Side-chain substitutions in a minibinder against a Thermococcaceae methyltransferase domain

The target was a methyltransferase type 11 domain-containing protein from Thermococcaceae, possibly represented by just one of its domains, and the binder was a helical miniprotein of 70 residues. All structures and binding outcomes described here were computed, and none was measured.

Target sequence: MVFAMMEDKWNFDEWAQSYDEDVKQENWIHKDYKKVLKLVAEKAKGIVVDIGCGTGNILRVIKCEQYIGVEPSGEMRRVFKEKWGFEPVNGHFLDILLPAETADTVITTYAFHHVPDGEKENAIKEMLRVLKHDGKIVIGDVMFESEEEKRRIGEEDGIAGEIEDEYFATVEHLREICERLGLEFTFEQINRYVWIAEMKRTTR

Starting binder sequence: SSILSEGARTFQALNRNLEGMADDDHIIAMDLIAELGKPDPELAREVATDPKLLRAAFEELRRERPELFQ

This is the structural model for those sequences.
Amino acid sequence: MVFAMMEDKWNFDEWAQSYDEDVKQENWIHKDYKKVLKLVAEKAKGIVVDIGCGTGNILRVIKCEQYIGVEPSGEMRRVFKEKWGFEPVNGHFLDILLPAETADTVITTYAFHHVPDGEKENAIKEMLRVLKHDGKIVIGDVMFESEEEKRRIGEEDGIAGEIEDEYFATVEHLREICERLGLEFTFEQINRYVWIAEMKRTTR
Amino acid sequence: SSILSEGARTFQALNRNLEGMADDDHIIAMDLIAELGKPDPELAREVATDPKLLRAAFEELRRERPELFQ
Repeated sequence: MVFAMMEDKWNFDEWAQSYDEDVKQENWIHKDYKKVLKLVAEKAKGIVVDIGCGTGNILRVIKCEQYIGVEPSGEMRRVFKEKWGFEPVNGHFLDILLPAETADTVITTYAFHHVPDGEKENAIKEMLRVLKHDGKIVIGDVMFESEEEKRRIGEEDGIAGEIEDEYFATVEHLREICERLGLEFTFEQINRYVWIAEMKRTTR
Repeated sequence: SSILSEGARTFQALNRNLEGMADDDHIIAMDLIAELGKPDPELAREVATDPKLLRAAFEELRRERPELFQ
């Protein structure tokens, strides 16, 4: 049996306890983290390109034909490889370093807020370039309805300083980008901070 | 060429071999293979790519540690 072969190398009780500790986030940005990853993963199919994949936590829940991670941090890629046995592509939102029309689904979770506001349209264009014509983009991240709402929530919740340190999208801004690019889109609020956006080309 | 690495092919095979499993069981199996690969990468690859070994390992884990499957 496989576990009999493992006995000399590893203690199963320690493994089971370590497994429970793998999923932990303490800050407000990652509220409902496991749920959001699962919801984004459920929307993915076929060849999946994951932008800003980090250490690959989505691999626990993703069901797809092929997965390609994209991650600019060398340290994150090293940990990803140690954990999963393969390495993400060294790219980022503005240069994914994959051929056009590679992906059936482009996903990103808890990463899009690193893209400066002035570059968000260019990031979406780069995701569209990598996306097949009938594919979709799924973004799970902290967002706010508008800049006014962003300021209001920041004050009410005492997180204005943290909000100012990042580039959290607004639904208003992303909607304007999608309209300019001729995309079909939906926005679903998951909790007070986290939204899932879906975007795809209009079929005619 | 952009041909998949051995590790990426192992992940794809594992994902196929877990088809039809409940979501929580899928997560446990993914973590099991990742953890097995730390001390013994070859065994992890063999279990991930052999549906019979994968199911035997999963059934043994379910029997030995039923609390993980709550």

In the starting design, helix 1 set F11 against target L59, Y67 and F86, while binder Q12 and N15 hydrogen-bonded to the backbone of a target loop. Helix 2 placed I27, M30 and D31 around target R60, with D31 forming a salt bridge. The remainder of the binder lay along the target's N-terminal region, including its F3, K9 and W15. Each step was compared with the parent sequence, meaning the best design up to that point.

Step 1. L4F was predicted to be neutral. The leucine, in the binder's opening loop, had rested on target Q66, whereas the phenylalanine found no lasting partner. That contact apparently mattered little, and the parent sequence was retained.

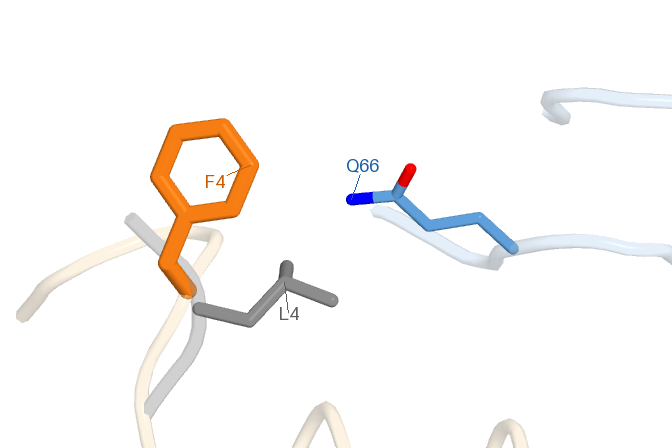
L4F beside target Q66, with the old side chain in gray, the new one in orange and the target in blue. Dashes in these pictures mark polar contacts in a single prediction; the text goes by what most predictions agree on, which may be fewer bonds.

Step 2. I27E scored level with the parent sequence and was not kept. On helix 2, isoleucine had packed against target Y19, R60 and V61. Glutamate held on to V61 and formed salt bridges with target K34 and K38, but binder D23 lost its own bridge to K38 and binder Q12 lost its hydrogen bond. The gains and losses may have cancelled.

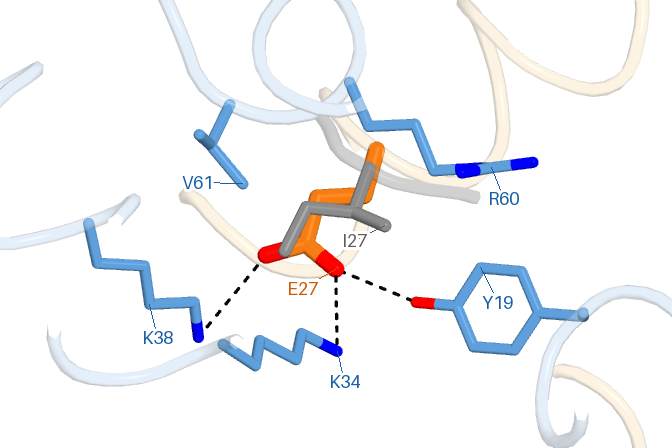
I27E with target Y19, K34, K38, R60 and V61.

Step 3. F11V was predicted to be strongly deleterious and was rejected. The variant could not be placed on the target with confidence. Valine was probably too short to fill the hydrophobic space that the ring had occupied among target L59, Y67 and F86.

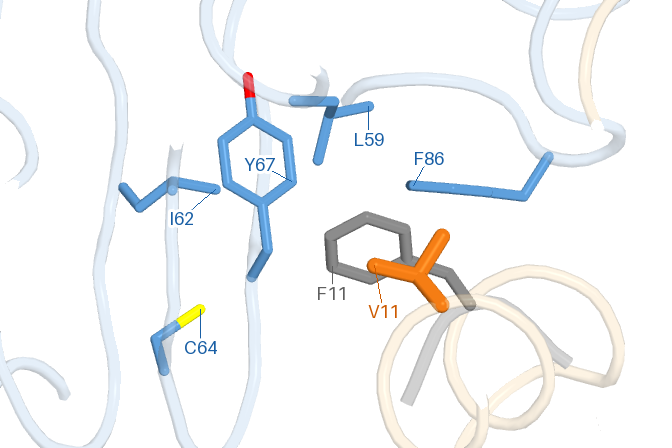
F11V among target L59, I62, Y67 and F86.

Step 4. With G7H, the modelled interaction got weaker, so glycine stayed. This helix 1 residue had only grazed target G85 and F86, and the histidine variant had no reliable pose. A plausible reading is that the helix passed too close to the target to admit a bulky side chain.

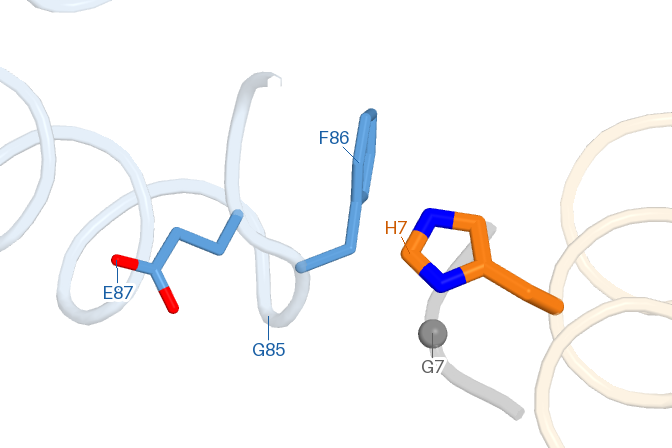
G7H, overlaid on the parent pose, near target G85, F86 and E87.

Step 5. L4F+I27E+M30V left predicted binding about the same and was not carried forward. Binder F4 only brushed target Q66, while E27 paired with target K34 and lay against R60 and V61. Valine preserved the methionine's contacts with target R60 and W84. Elsewhere, binder F11 reached target I62, and binder Q12 lost its bond to the backbone of target E65.

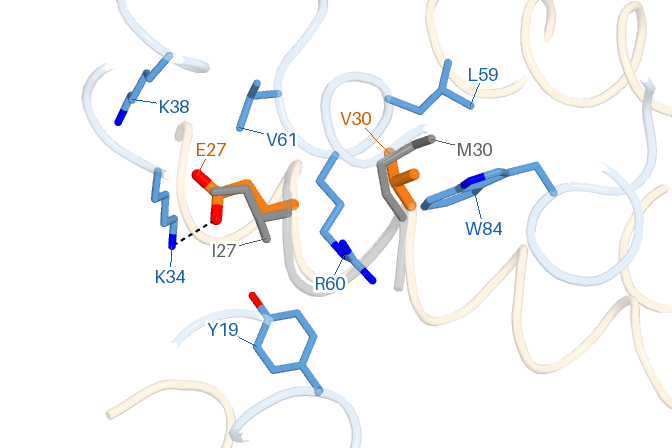
I27E and M30V with target K34, R60, V61 and W84.

Step 6. M30T scored far below the parent sequence and was discarded. Methionine had lain against target R60 and W84, but with threonine no dependable binding mode emerged. Since the similarly sized valine had been tolerated in step 5, the likelier problem was a hydroxyl group in a site suited to nonpolar packing.

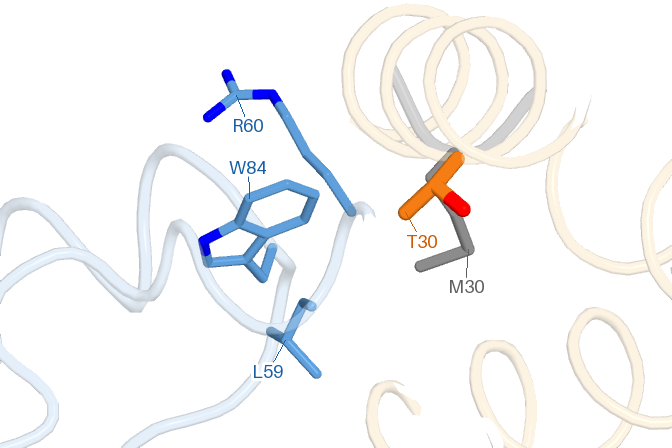
M30T beside target L59, R60 and W84.

Step 7. N15F was predicted to diminish binding, and asparagine was retained. Its amide had hydrogen-bonded to the backbone of target I62 and C64, which a phenyl ring cannot do. Lost bonds or added bulk could account for the result, although the variant's placement was too uncertain to tell.

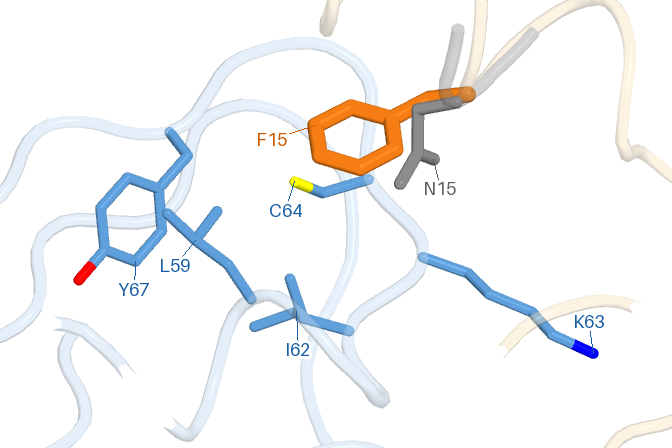
N15F near target I62, K63 and C64.

Step 8. L4F+M21W+I27E was predicted to boost binding greatly and became the parent sequence. E27 again bridged to target K34 and packed against R60 and V61. Binder F4 barely reached target Q66, and W21, like the methionine before it, only skimmed target K63 from a loop. Binder I3 and R65 gained packing on target I68 and F12, respectively, while the links from binder Q12 to target E65 and from binder D23 to target K38 disappeared. These contacts did not explain so large a gain, and this step alone could not assign it to one substitution.

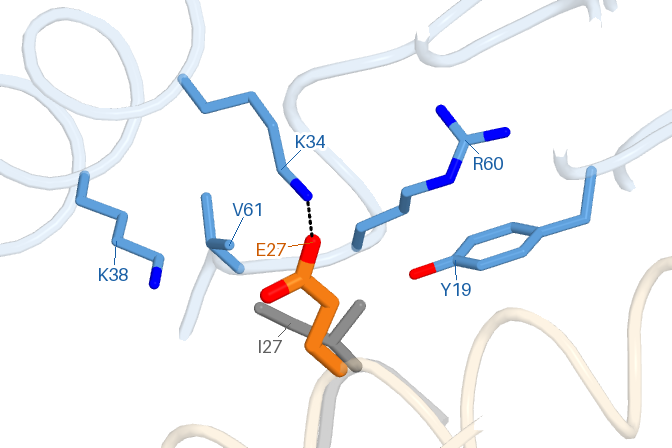
I27E amid target Y19, K34, K38, R60 and V61.

Step 9. E35D made no appreciable difference to the modelled interaction and was not adopted. The shorter acid on helix 2 still packed against target W15 and added a hydrogen bond to it. Losses elsewhere, including the bond from binder E60 to the backbone of target F3, may have offset this.

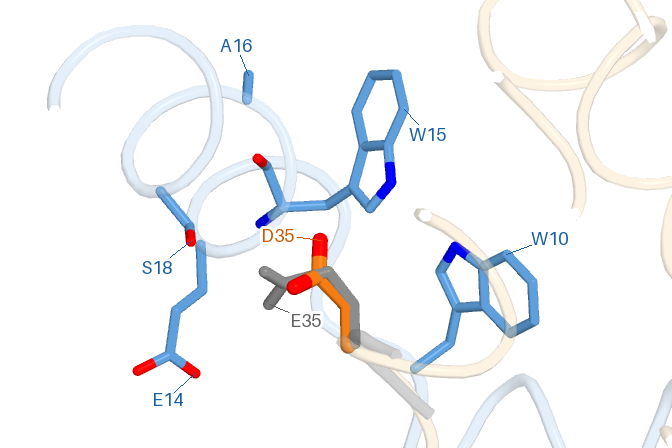
E35D with target W10, W15 and S18.

Step 10. W21Y+E60K+L68Y scored below the parent sequence and was set aside. Y21 had no stable partner, and K60 left target F3 for E7, W10 and F12, giving up a backbone hydrogen bond. Binder Y68 spread from target W15 onto A16, Y19 and D20, hydrogen-bonding to the last. Binder L36, A57 and E64 meanwhile lost contacts at the target's N-terminus. That loosening may have outweighed the new packing, but no single substitution could be blamed.

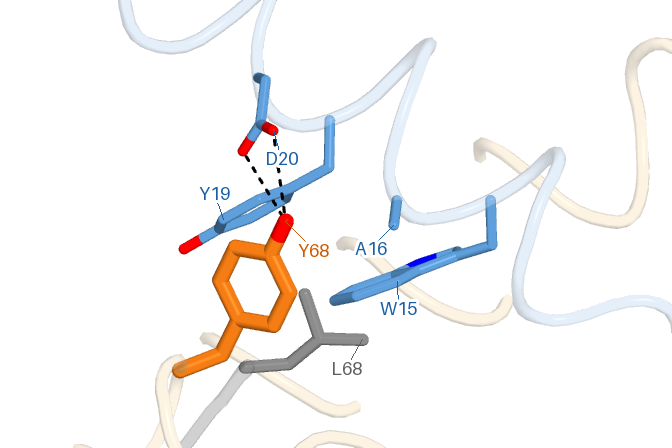
L68Y alongside target W15, A16, Y19 and D20.

Step 11. L32D made the modelled interaction much weaker, and leucine stayed. It had packed from helix 2 against target W10, whereas the aspartate variant gave no trustworthy pose. A short, charged group probably sacrificed that hydrophobic contact and was costly to shield from water.

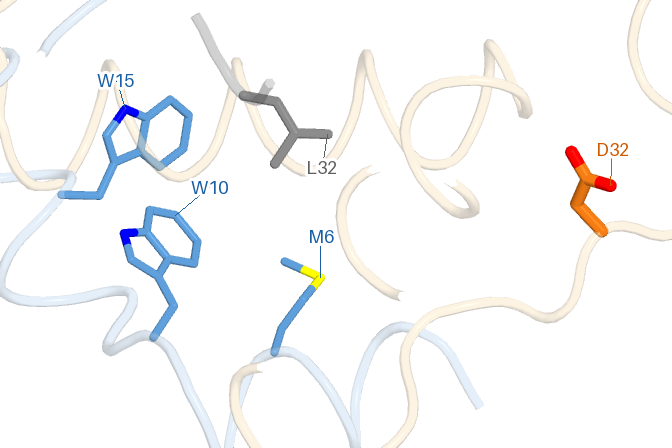
L32D, overlaid on the parent pose, near target M6, W10 and W15.

Step 12. R65K was predicted to be neutral, leaving the parent sequence unchanged. In the binder's C-terminal loop, lysine kept the packing on target F12 and the salt bridge with target D13. It lacked the arginine's hydrogen bond to the F12 backbone, which therefore seemed dispensable.

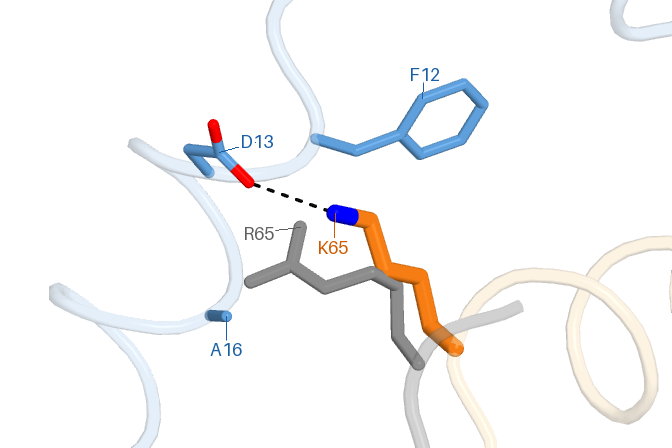
R65K with target F12, D13 and A16.

Step 13. M30V was predicted to be beneficial and joined the parent sequence. Valine touched target R60 and W84 as methionine had, while binder D31 gained contact with target Y19 and binder E64 lost target F3. A compact nonpolar group may have seated helix 2 better in this background, though the contacts gave little evidence. The new sequence differed from the neutral variant of step 5 only by M21W, which implied that the tryptophan mattered here despite its marginal contact.

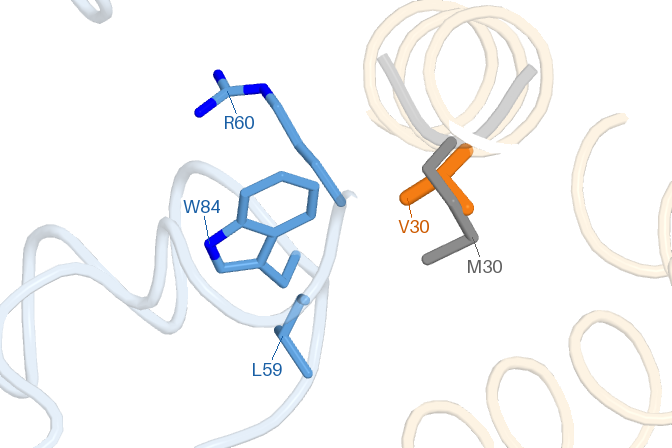
M30V beside target L59, R60 and W84.

Step 14. L43W scored about the same as the parent sequence and was not kept. This helix 3 position switched from target M6 to V2, while binder V47 lost its contact with V2. The larger ring appeared merely to redistribute the packing.

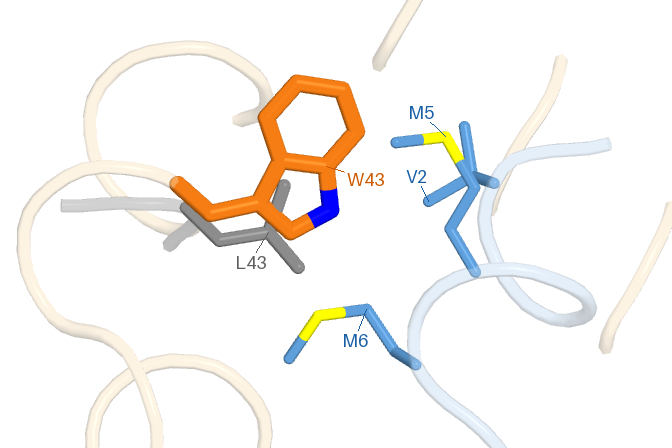
L43W near target V2, M5 and M6.

Step 15. Q12I neither boosted nor diminished predicted binding, so glutamine remained. Isoleucine kept the contact with target Q66 and added K63 and C64, and binder F4 settled onto target I47, Q66 and I68. However, binder F11 came away from target L59, I62 and Y67, suggesting that one patch of packing had been traded for another.

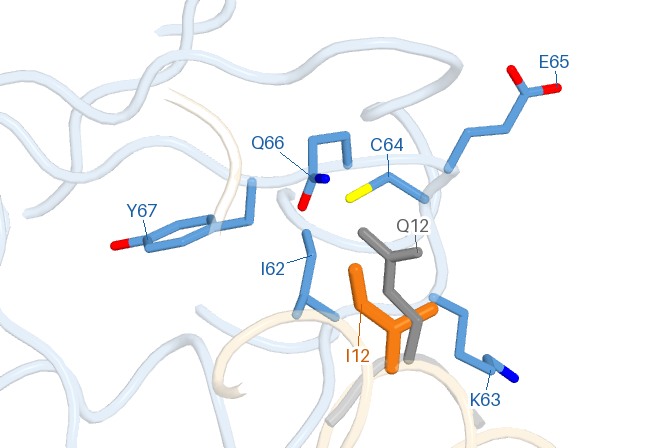
Q12I, with the parent binder overlaid on the new pose, near target K63, C64 and Q66.

Step 16. With Q12H, the modelled interaction got stronger, and the variant became the parent sequence. Where glutamine had touched only target Q66, histidine also packed against Y67 and hydrogen-bonded to its backbone. Binder F4 came to rest on target Q66 and I68, this time at no cost to binder F11. Better engagement of this target strand probably outweighed the contacts lost at target V2 and F12.

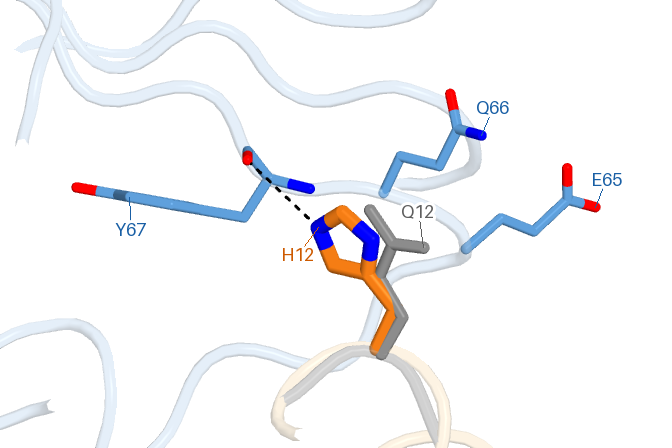
Q12H with target E65, Q66 and Y67.

Step 17. F4K+H12Q+H26R was predicted to diminish binding sharply and was rejected. K4 lost the packing on target Q66 and I68, and binder Q12 no longer engaged target Y67. R26 preserved the histidine's bond to the backbone of target I62 but brought a positive charge close to target K63. Reversing step 16 presumably explained part of the loss, while the effects of the other two substitutions could not be separated.

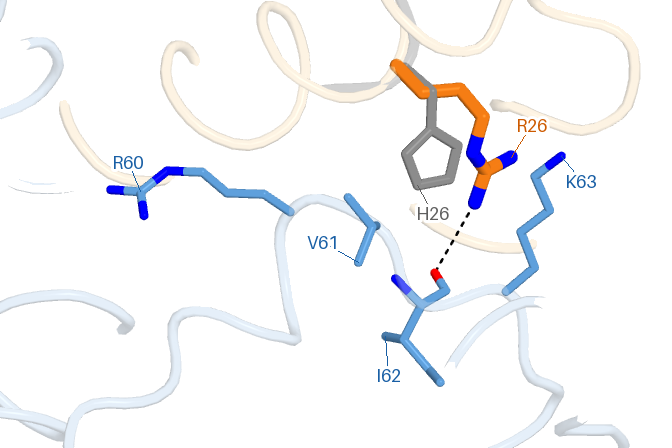
H26R near target R60, V61, I62 and K63.

Step 18. R65K, applied to the current parent sequence, was again predicted to be neutral and was not adopted. Lysine kept the arginine's contact with target F12 and added a salt bridge to target D13. Binder E67 also approached D13, and repulsion between the two acids may have offset the bridge.

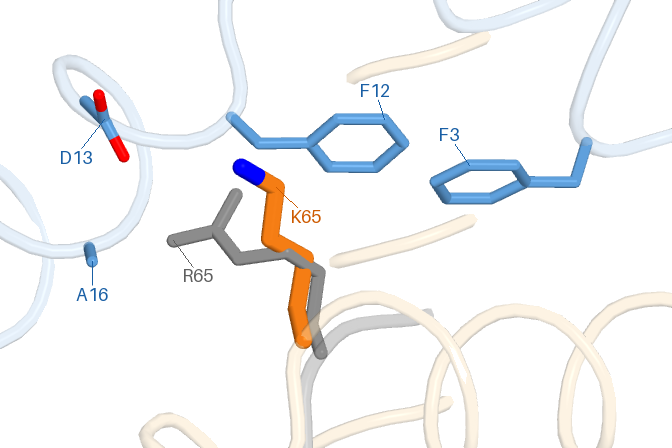
R65K among target F3, F12, D13 and A16.

The best design overall was that of step 16, which carried L4F+Q12H+M21W+I27E+M30V. It scored far above the starting design, and its interface was predicted with confidence.

Final binder sequence: SSIFSEGARTFHALNRNLEGWADDDHEIAVDLIAELGKPDPELAREVATDPKLLRAAFEELRRERPELFQ

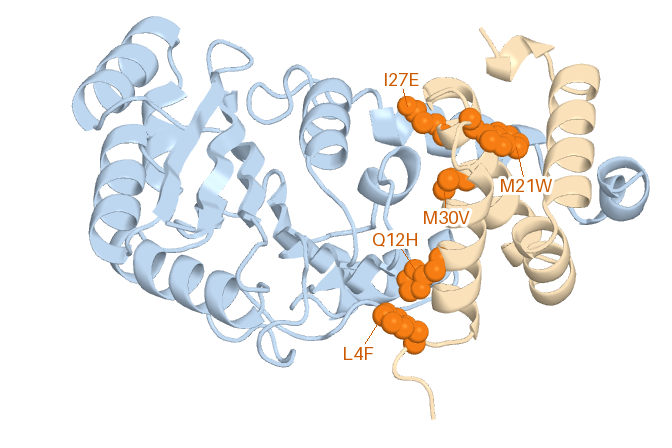
The final complex, with the target in pale blue, the binder in pale orange and the side chains that differ from the start as orange spheres.

On helix 1, the predictions favored a large hydrophobic ring at position 11 against target L59, I62, Y67 and F86. They also favored side chains able to hydrogen-bond to the target backbone, namely histidine at 12 and asparagine at 15, and glycine over histidine at 7. On helix 2, they favored a compact nonpolar residue at 30 against target R60 and W84, and leucine at 32 against target W10. Tryptophan was preferred at loop position 21, for reasons the contacts did not reveal.

In the best model, binder acids D23, E27 and D31 paired with the target's basic K63, K34, K38 and R60, although E27 alone had brought no predicted gain. Binder positions 35, 43 and 65 tolerated the replacements tried. The predictions argued against shrinking position 11, putting rings at 7 or 15, and introducing polar or charged groups at 30 or 32. With less certainty, they also disfavored positive charge at 4 or 26.